User: The target is CRISPR system Cms protein Csm2, from unclassified Thermosipho.

Target sequence: MHDKKTKDTSSLVKGILERISSLDSLAYYKMEDLISDAEKFGEHLSKNFKANQIRKFHSYISKFWQKFISNKMKYENDQEKFKEDILDELSFVKVYLAYQAGRTKSDVYKDFEKIIGKAIDKVKTSKDFETFKKFYDAILAYHKYYGGKD

Starting minibinder: SEEEEAEQERNAEILIPIMRELVRRYRAGTGPNAITRAQLQRVVAMFADDIRELLESAQRRIARILQ

The two are predicted to dock like this:
Amino acid sequence: MHDKKTKDTSSLVKGILERISSLDSLAYYKMEDLISDAEKFGEHLSKNFKANQIRKFHSYISKFWQKFISNKMKYENDQEKFKEDILDELSFVKVYLAYQAGRTKSDVYKDFEKIIGKAIDKVKTSKDFETFKKFYDAILAYHKYYGGKD
Amino acid sequence: SEEEEAEQERNAEILIPIMRELVRRYRAGTGPNAITRAQLQRVVAMFADDIRELLESAQRRIARILQ
Repeated sequence: MHDKKTKDTSSLVKGILERISSLDSLAYYKMEDLISDAEKFGEHLSKNFKANQIRKFHSYISKFWQKFISNKMKYENDQEKFKEDILDELSFVKVYLAYQAGRTKSDVYKDFEKIIGKAIDKVKTSKDFETFKKFYDAILAYHKYYGGKD
Repeated sequence: SEEEEAEQERNAEILIPIMRELVRRYRAGTGPNAITRAQLQRVVAMFADDIRELLESAQRRIARILQ
């Protein structure tokens, strides 16, 4: 008899991963699907995922977002600069997150890494990064909404 | 403990290839996958606490062996 928790987790996470994987880039993520997925995933995380576990990762994402917003016109008009300042840094923090997921026994942390890592893979342009931030923020908001701990 | 040391050994097996690849990309100097010195420094800083933890674990193991 299979573990119901593992089977249910795999189904939800797998479905979101498949949707994201099918996108040409993240900006194609329809907002209604993005919000629905973020709510379901945020609730999934709320049971066993503590926001403090990603404090360092979150601070890097916040730093990248602030840099992006402060220079939005530049990055929208210069893809090479956007790659150097944002995309390369995202790839580094993705590797960091994968390392943390690899060293933990927490299934929900591994799920977080899978979902966020796949989303980062789909960030190519400034519009993709805006969509990423919406998805990321929505997940954390619903995590808190459903009683997730810090 | 022996369990903690085994866990850190597994962590090192994951982290070392990551660091080796980053150094390789830095040494490439140019090209699509090359990284700058500043980028390498920032990535190493991301892992600083994890690297320190591994080194401390190795030191404790060596001290125990020498006992």

All structures here are computed, and every effect on binding is judged from those models rather than measured.

The first round is I18F. The binder's Ile18, in helix 1, rests against the target's Val95 and Tyr99. Say whether the mutation raises predicted binding.

Expert: It doesn't; it lowers it. Phe18 keeps the contact with Val95 and reaches the target's Phe92, but gives up Tyr99. The ring probably cannot settle where the compact, branched isoleucine fits. The starting design remains the parent, the best design so far, against which each new mutation is compared.

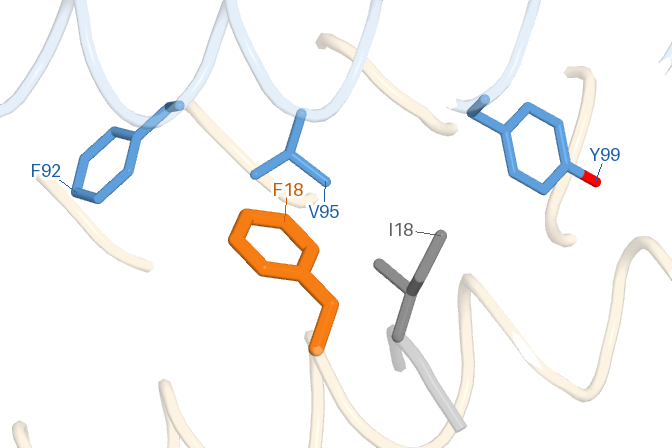
I18F is shown with the target's Phe92, Val95 and Tyr99, with the old side chain in gray, the new one in orange and target residues in blue. Each close-up shows one of several predicted models, with close polar atoms joined by dashes; the text follows the consensus of the predictions, so the two can differ.

User: The binder's Gln39, in helix 2, hydrogen-bonds to the target's Asp88 and lies against its Phe92. Would you expect Q39D to help this binder engage the target?

Expert: No, it should hinder engagement. Asp39 still touches Phe92, but the hydrogen bond is gone. Glutamine's amide can donate to a carboxylate, whereas the shorter aspartate cannot and likely places an unwelcome negative charge near Asp88. Gln39 stays.

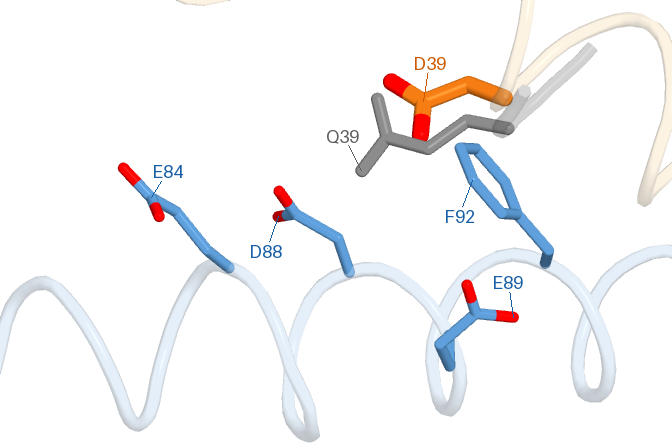
Q39D is shown with the target's Glu84, Asp88, Glu89 and Phe92.

User: Asp50, in the binder's helix 2, touches the target's Tyr99, hydrogen-bonds to Gln100 and forms a salt bridge with Arg103. Assume D50F is introduced. Is binding predicted to drop?

Expert: Yes, it is predicted to drop. Phe50 sits against the target's Tyr96, Tyr99, Gln100 and Arg103, but makes neither polar bond. The binder's Met46 also loses its backbone hydrogen bond with the target's Lys56. Extra nonpolar contact seems a poor trade for these interactions, and the parent is unchanged.

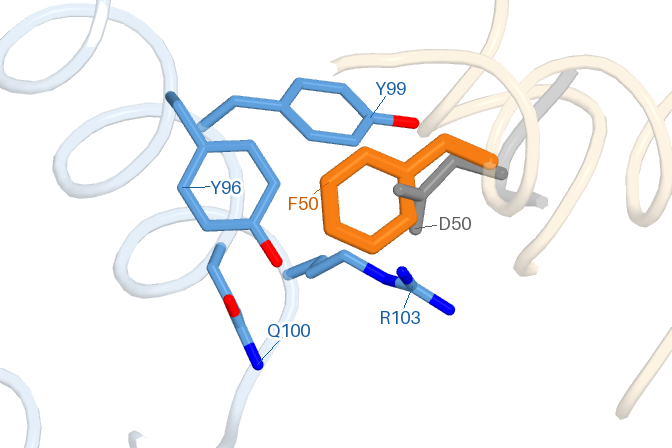
D50F is shown with the target's Tyr96, Tyr99, Gln100 and Arg103.

User: The binder's Leu15, in helix 1, leans on the target's Tyr99. Classify the predicted effect of L15Y on affinity: enhancing, neutral or detrimental?

Expert: Strongly detrimental. The model no longer places the binder on the target with confidence, so there are no new contacts to read. A bulky ring with a polar hydroxyl may not suit the space that leucine fills. The mutation is dropped.

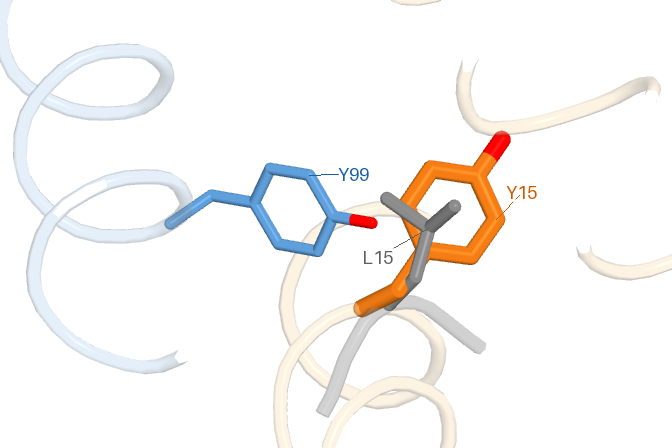
L15Y is shown with the target's Tyr99.

User: L15P replaces the same leucine beside the target's Tyr99. Say whether it raises predicted binding.

Expert: It doesn't; it lowers it sharply, and again no reliable arrangement of the two chains emerges. Proline has no backbone NH to donate and may distort helix 1. Together with the tyrosine result, this suggests that the site needs a helix-friendly side chain of about leucine's shape. Leu15 stays.

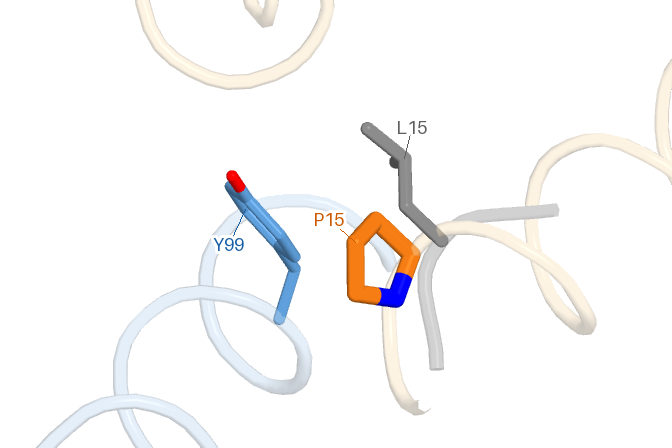
L15P is shown with the target's Tyr99.

User: Met46, in the binder's helix 2, nestles against the target's Tyr60, Phe92 and Val93 and has that backbone hydrogen bond with Lys56. Would you expect M46Q to help engagement?

Expert: No, it should hinder it severely. The predicted complex becomes too uncertain to interpret. Glutamine is close to methionine in length, so the likely problem is burying a polar amide among largely nonpolar neighbours. The parent keeps Met46.

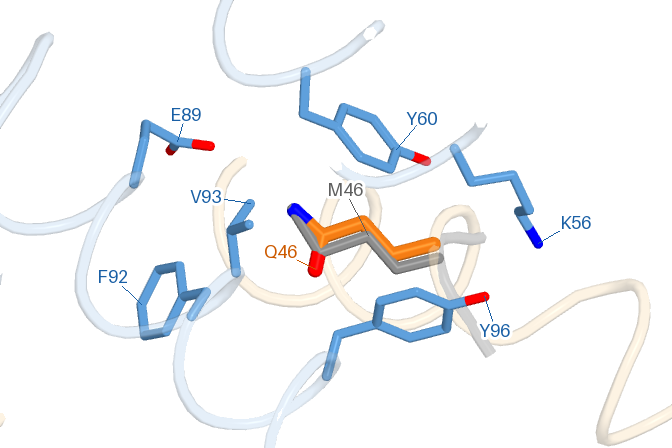
M46Q is shown with the target's Lys56, Tyr60, Glu89, Phe92, Val93 and Tyr96.

User: Assume M46W is introduced instead, where methionine meets the target's Tyr60, Phe92 and Val93. Is binding predicted to drop?

Expert: Yes, it is predicted to drop steeply, with no trustworthy docking left. Tryptophan is hydrophobic, but its rigid double ring is probably too large for a site that accommodates a slim, flexible chain. It is not carried forward.

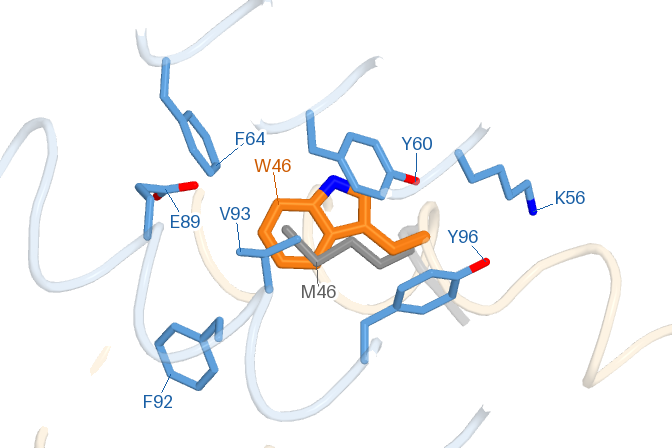
M46W is shown with the target's Lys56, Tyr60, Phe64, Glu89, Phe92, Val93 and Tyr96.

User: The binder's Ile14, in helix 1, touches the target's Tyr99. Is I14L predicted to be enhancing, neutral or detrimental for affinity?

Expert: Enhancing. Leu14 holds on to Tyr99 and also reaches the target's Gly102 and Arg103. Leucine branches one carbon farther from the backbone, which plausibly lets it cover the surface left open by the tiny glycine. It also tends to favor helices more than isoleucine does. The I14L design becomes the parent.

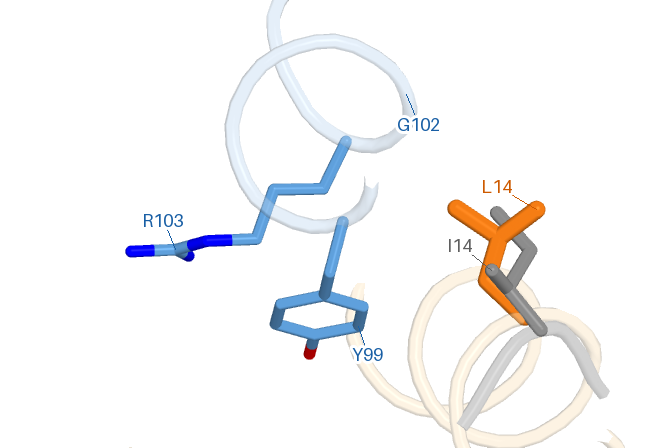
I14L is shown with the target's Tyr99, Gly102 and Arg103.

User: Glu13, also in the binder's helix 1, has no steady contact with the target. Say whether E13Q raises predicted binding.

Expert: It doesn't; predicted binding is flat. Gln13 finds no lasting partner either, so the charge here seems to matter little to the interface. The parent keeps Glu13.

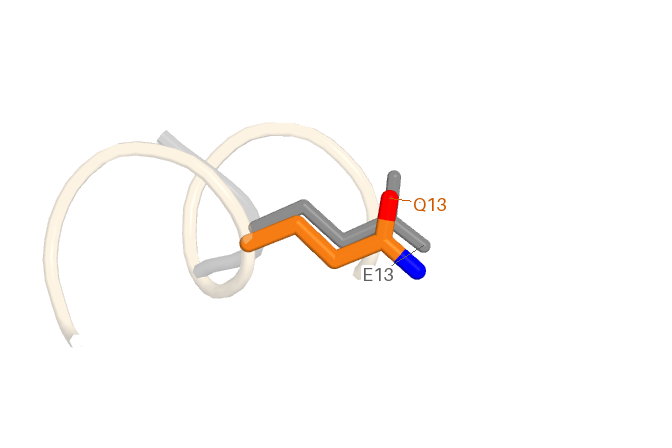
E13Q is shown, with no target residue close enough to be drawn.

User: M46H returns to the binder's methionine that lies against the target's Tyr60, Phe92 and Val93. Would you expect it to help engagement?

Expert: No, it should hinder it greatly. The model cannot settle on a convincing bound position. Histidine is both polar and rigid, so it may combine the drawbacks of glutamine and tryptophan. All three results point to a site that wants a flexible, nonpolar chain, and Met46 stays.

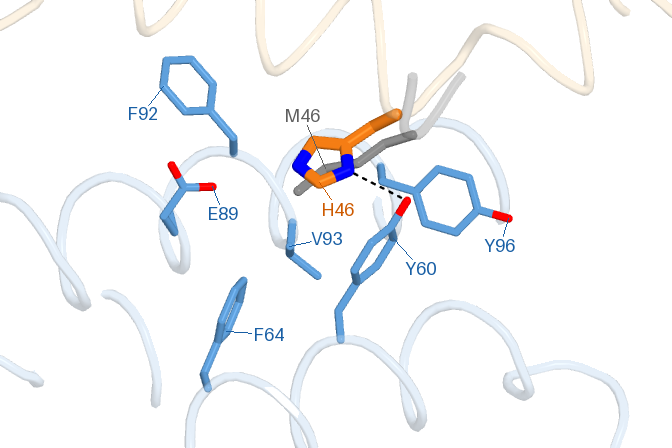
M46H is shown with the target's Tyr60, Phe64, Glu89, Phe92, Val93 and Tyr96.

User: The binder's Asp50 still touches the target's Tyr99 and bonds with Gln100 and Arg103. Assume D50E is introduced. Is binding predicted to drop?

Expert: No, it is predicted to rise. Glu50 keeps all three interactions, adds a salt bridge with the target's Lys56, and both touches and hydrogen-bonds to its Tyr96. The extra methylene apparently brings more partners within reach while preserving the carboxylate that phenylalanine lacks. D50E joins I14L in the parent.

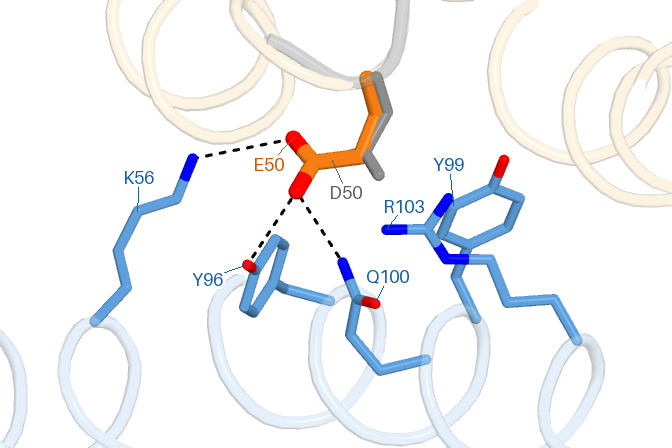
D50E is shown with the target's Lys56, Tyr96, Tyr99, Gln100 and Arg103.

User: The binder's Leu55 lies in a loop and makes no consistent contact with the target. How would you classify the predicted effect of L55S on affinity?

Expert: Enhancing. Ser55 stays clear of the target too, and the binder's Glu50 even loses its salt bridge with the target's Arg103, so the contacts don't explain the gain. An indirect effect on the binder's shape is possible, but that is a guess. L55S is carried forward.

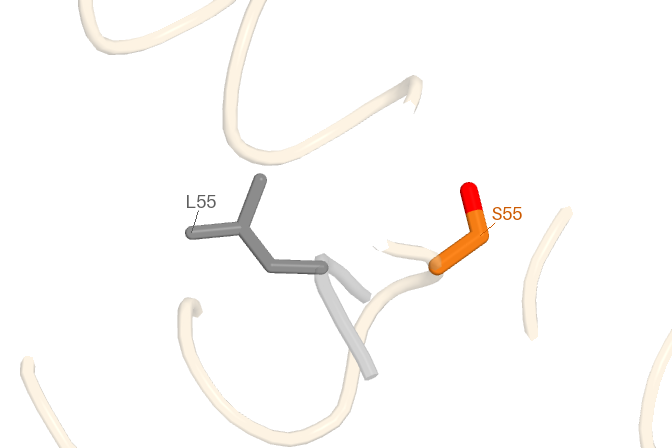
L55S is shown, with no target residue close enough to be drawn.

User: E13Q comes up again, now on the parent carrying I14L+D50E+L55S, where the binder's Glu13 still has no regular partner on the target. Say whether it raises predicted binding.

Expert: It doesn't; the prediction is essentially level. Gln13 again stays out of the interface, which supports the idea that either side chain serves here. The parent is unchanged.

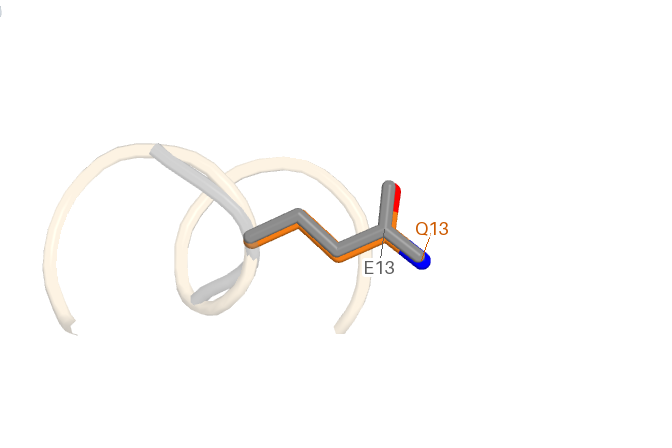
E13Q is shown, with no target residue near enough to appear.

User: Leu22, in the binder's helix 1, has no stable contact with the target. Would you expect L22F to help engagement?

Expert: Yes, it should help. Phe22 meets the target's Phe92 and Val95, and the binder's Arg42 now also presses against its salt-bridge partner, the target's Glu89. The ring probably spans a gap that leucine cannot. Phe18 reaches the same two hydrophobic residues at the cost of Tyr99, whereas Phe22 has no existing target contact to sacrifice. L22F enters the parent.

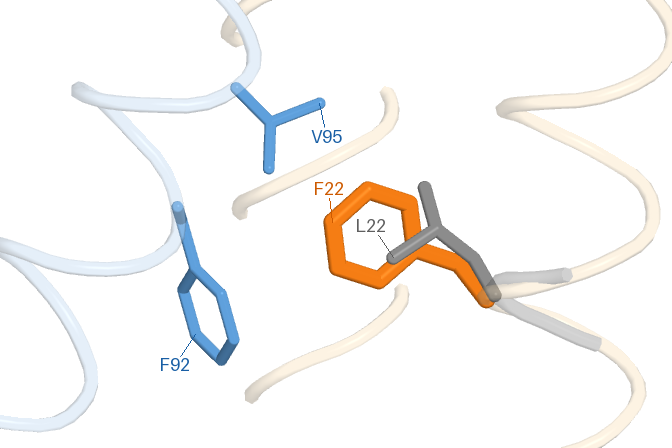
L22F is shown with the target's Phe92 and Val95.

User: The binder's Phe47, in helix 2, fits against the target's Val95, Tyr96 and Tyr99. Assume F47I is introduced. Is binding predicted to drop?

Expert: Yes, it is predicted to drop. Ile47 retains only Tyr99. It is still hydrophobic, but seems too small to stretch across to Val95 and Tyr96 as the ring does. Phe47 stays.

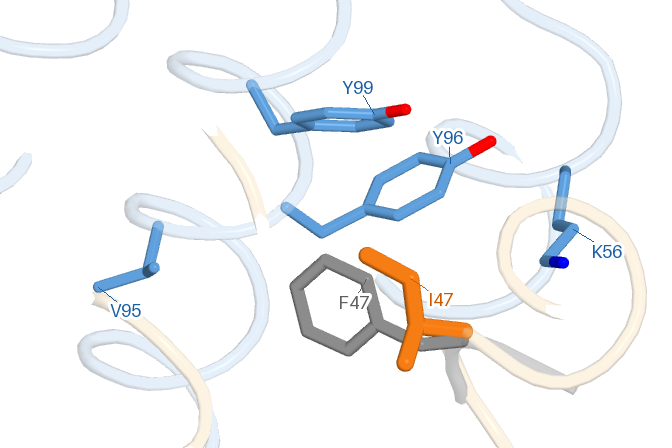
F47I is shown with the target's Lys56, Val95, Tyr96 and Tyr99.

User: Glu53, in the binder's helix 2, forms a salt bridge with the target's Arg103. Is E53Q predicted to be enhancing, neutral or detrimental for affinity?

Expert: Neutral. Gln53 hydrogen-bonds to the same arginine, and that appears to be an adequate substitute for the charge pair. With no clear gain, the parent keeps Glu53.

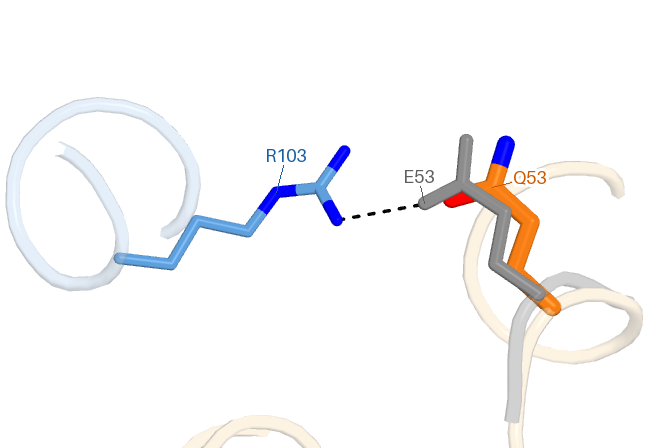
E53Q is shown with the target's Arg103.

User: Which design comes out best overall, and what does this target want from a binder?

Expert: The best carries I14L+L22F+D50E+L55S. Its interface is modelled with confidence, and it is predicted to bind far better than the starting design.

Its sequence: SEEEEAEQERNAELLIPIMREFVRRYRAGTGPNAITRAQLQRVVAMFADEIRELSESAQRRIARILQ

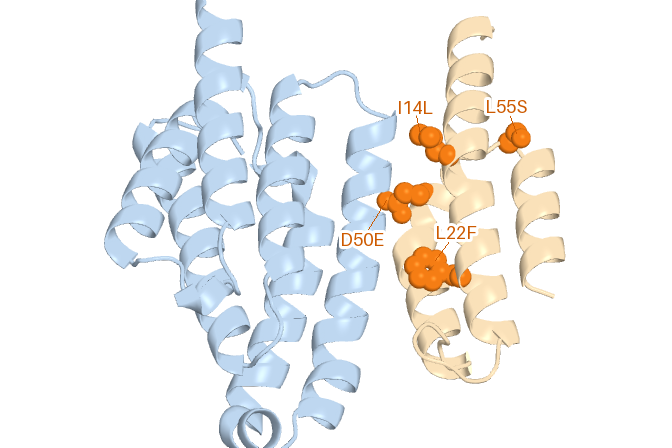
The whole final complex is shown with the target in pale blue, the binder in pale orange and the side chains that differ from the start as orange spheres.

The predictions favor close-fitting hydrophobic cover over the target's Phe92, Val93, Val95, Tyr96 and Tyr99. On the binder, that means slim, flexible Met46, aromatic rings at 22 and 47, and aliphatic side chains at Leu14, Leu15 and Ile18. The binder's Ile35 and Val43 also touch Phe92, though neither is varied here.

Around that patch, the models favor polar partners: a hydrogen-bond donor such as Gln39 for the target's Asp88, and a long acidic side chain at 50 for its Lys56, Tyr96 and Gln100. The binder's Arg42 and Asp49, also unvaried, pair with the target's Glu89 and Lys56 respectively. Glutamate and glutamine do about equally well at binder positions 13 and 53, and serine is preferred to leucine at 55 for reasons that remain unclear.

The largest predicted losses come from polar or bulky replacements for Met46 and from tyrosine or proline at 15. The predictions also argue against phenylalanine at 18 or 50, a smaller side chain at 47, and an aspartate at 39 facing the target's Asp88.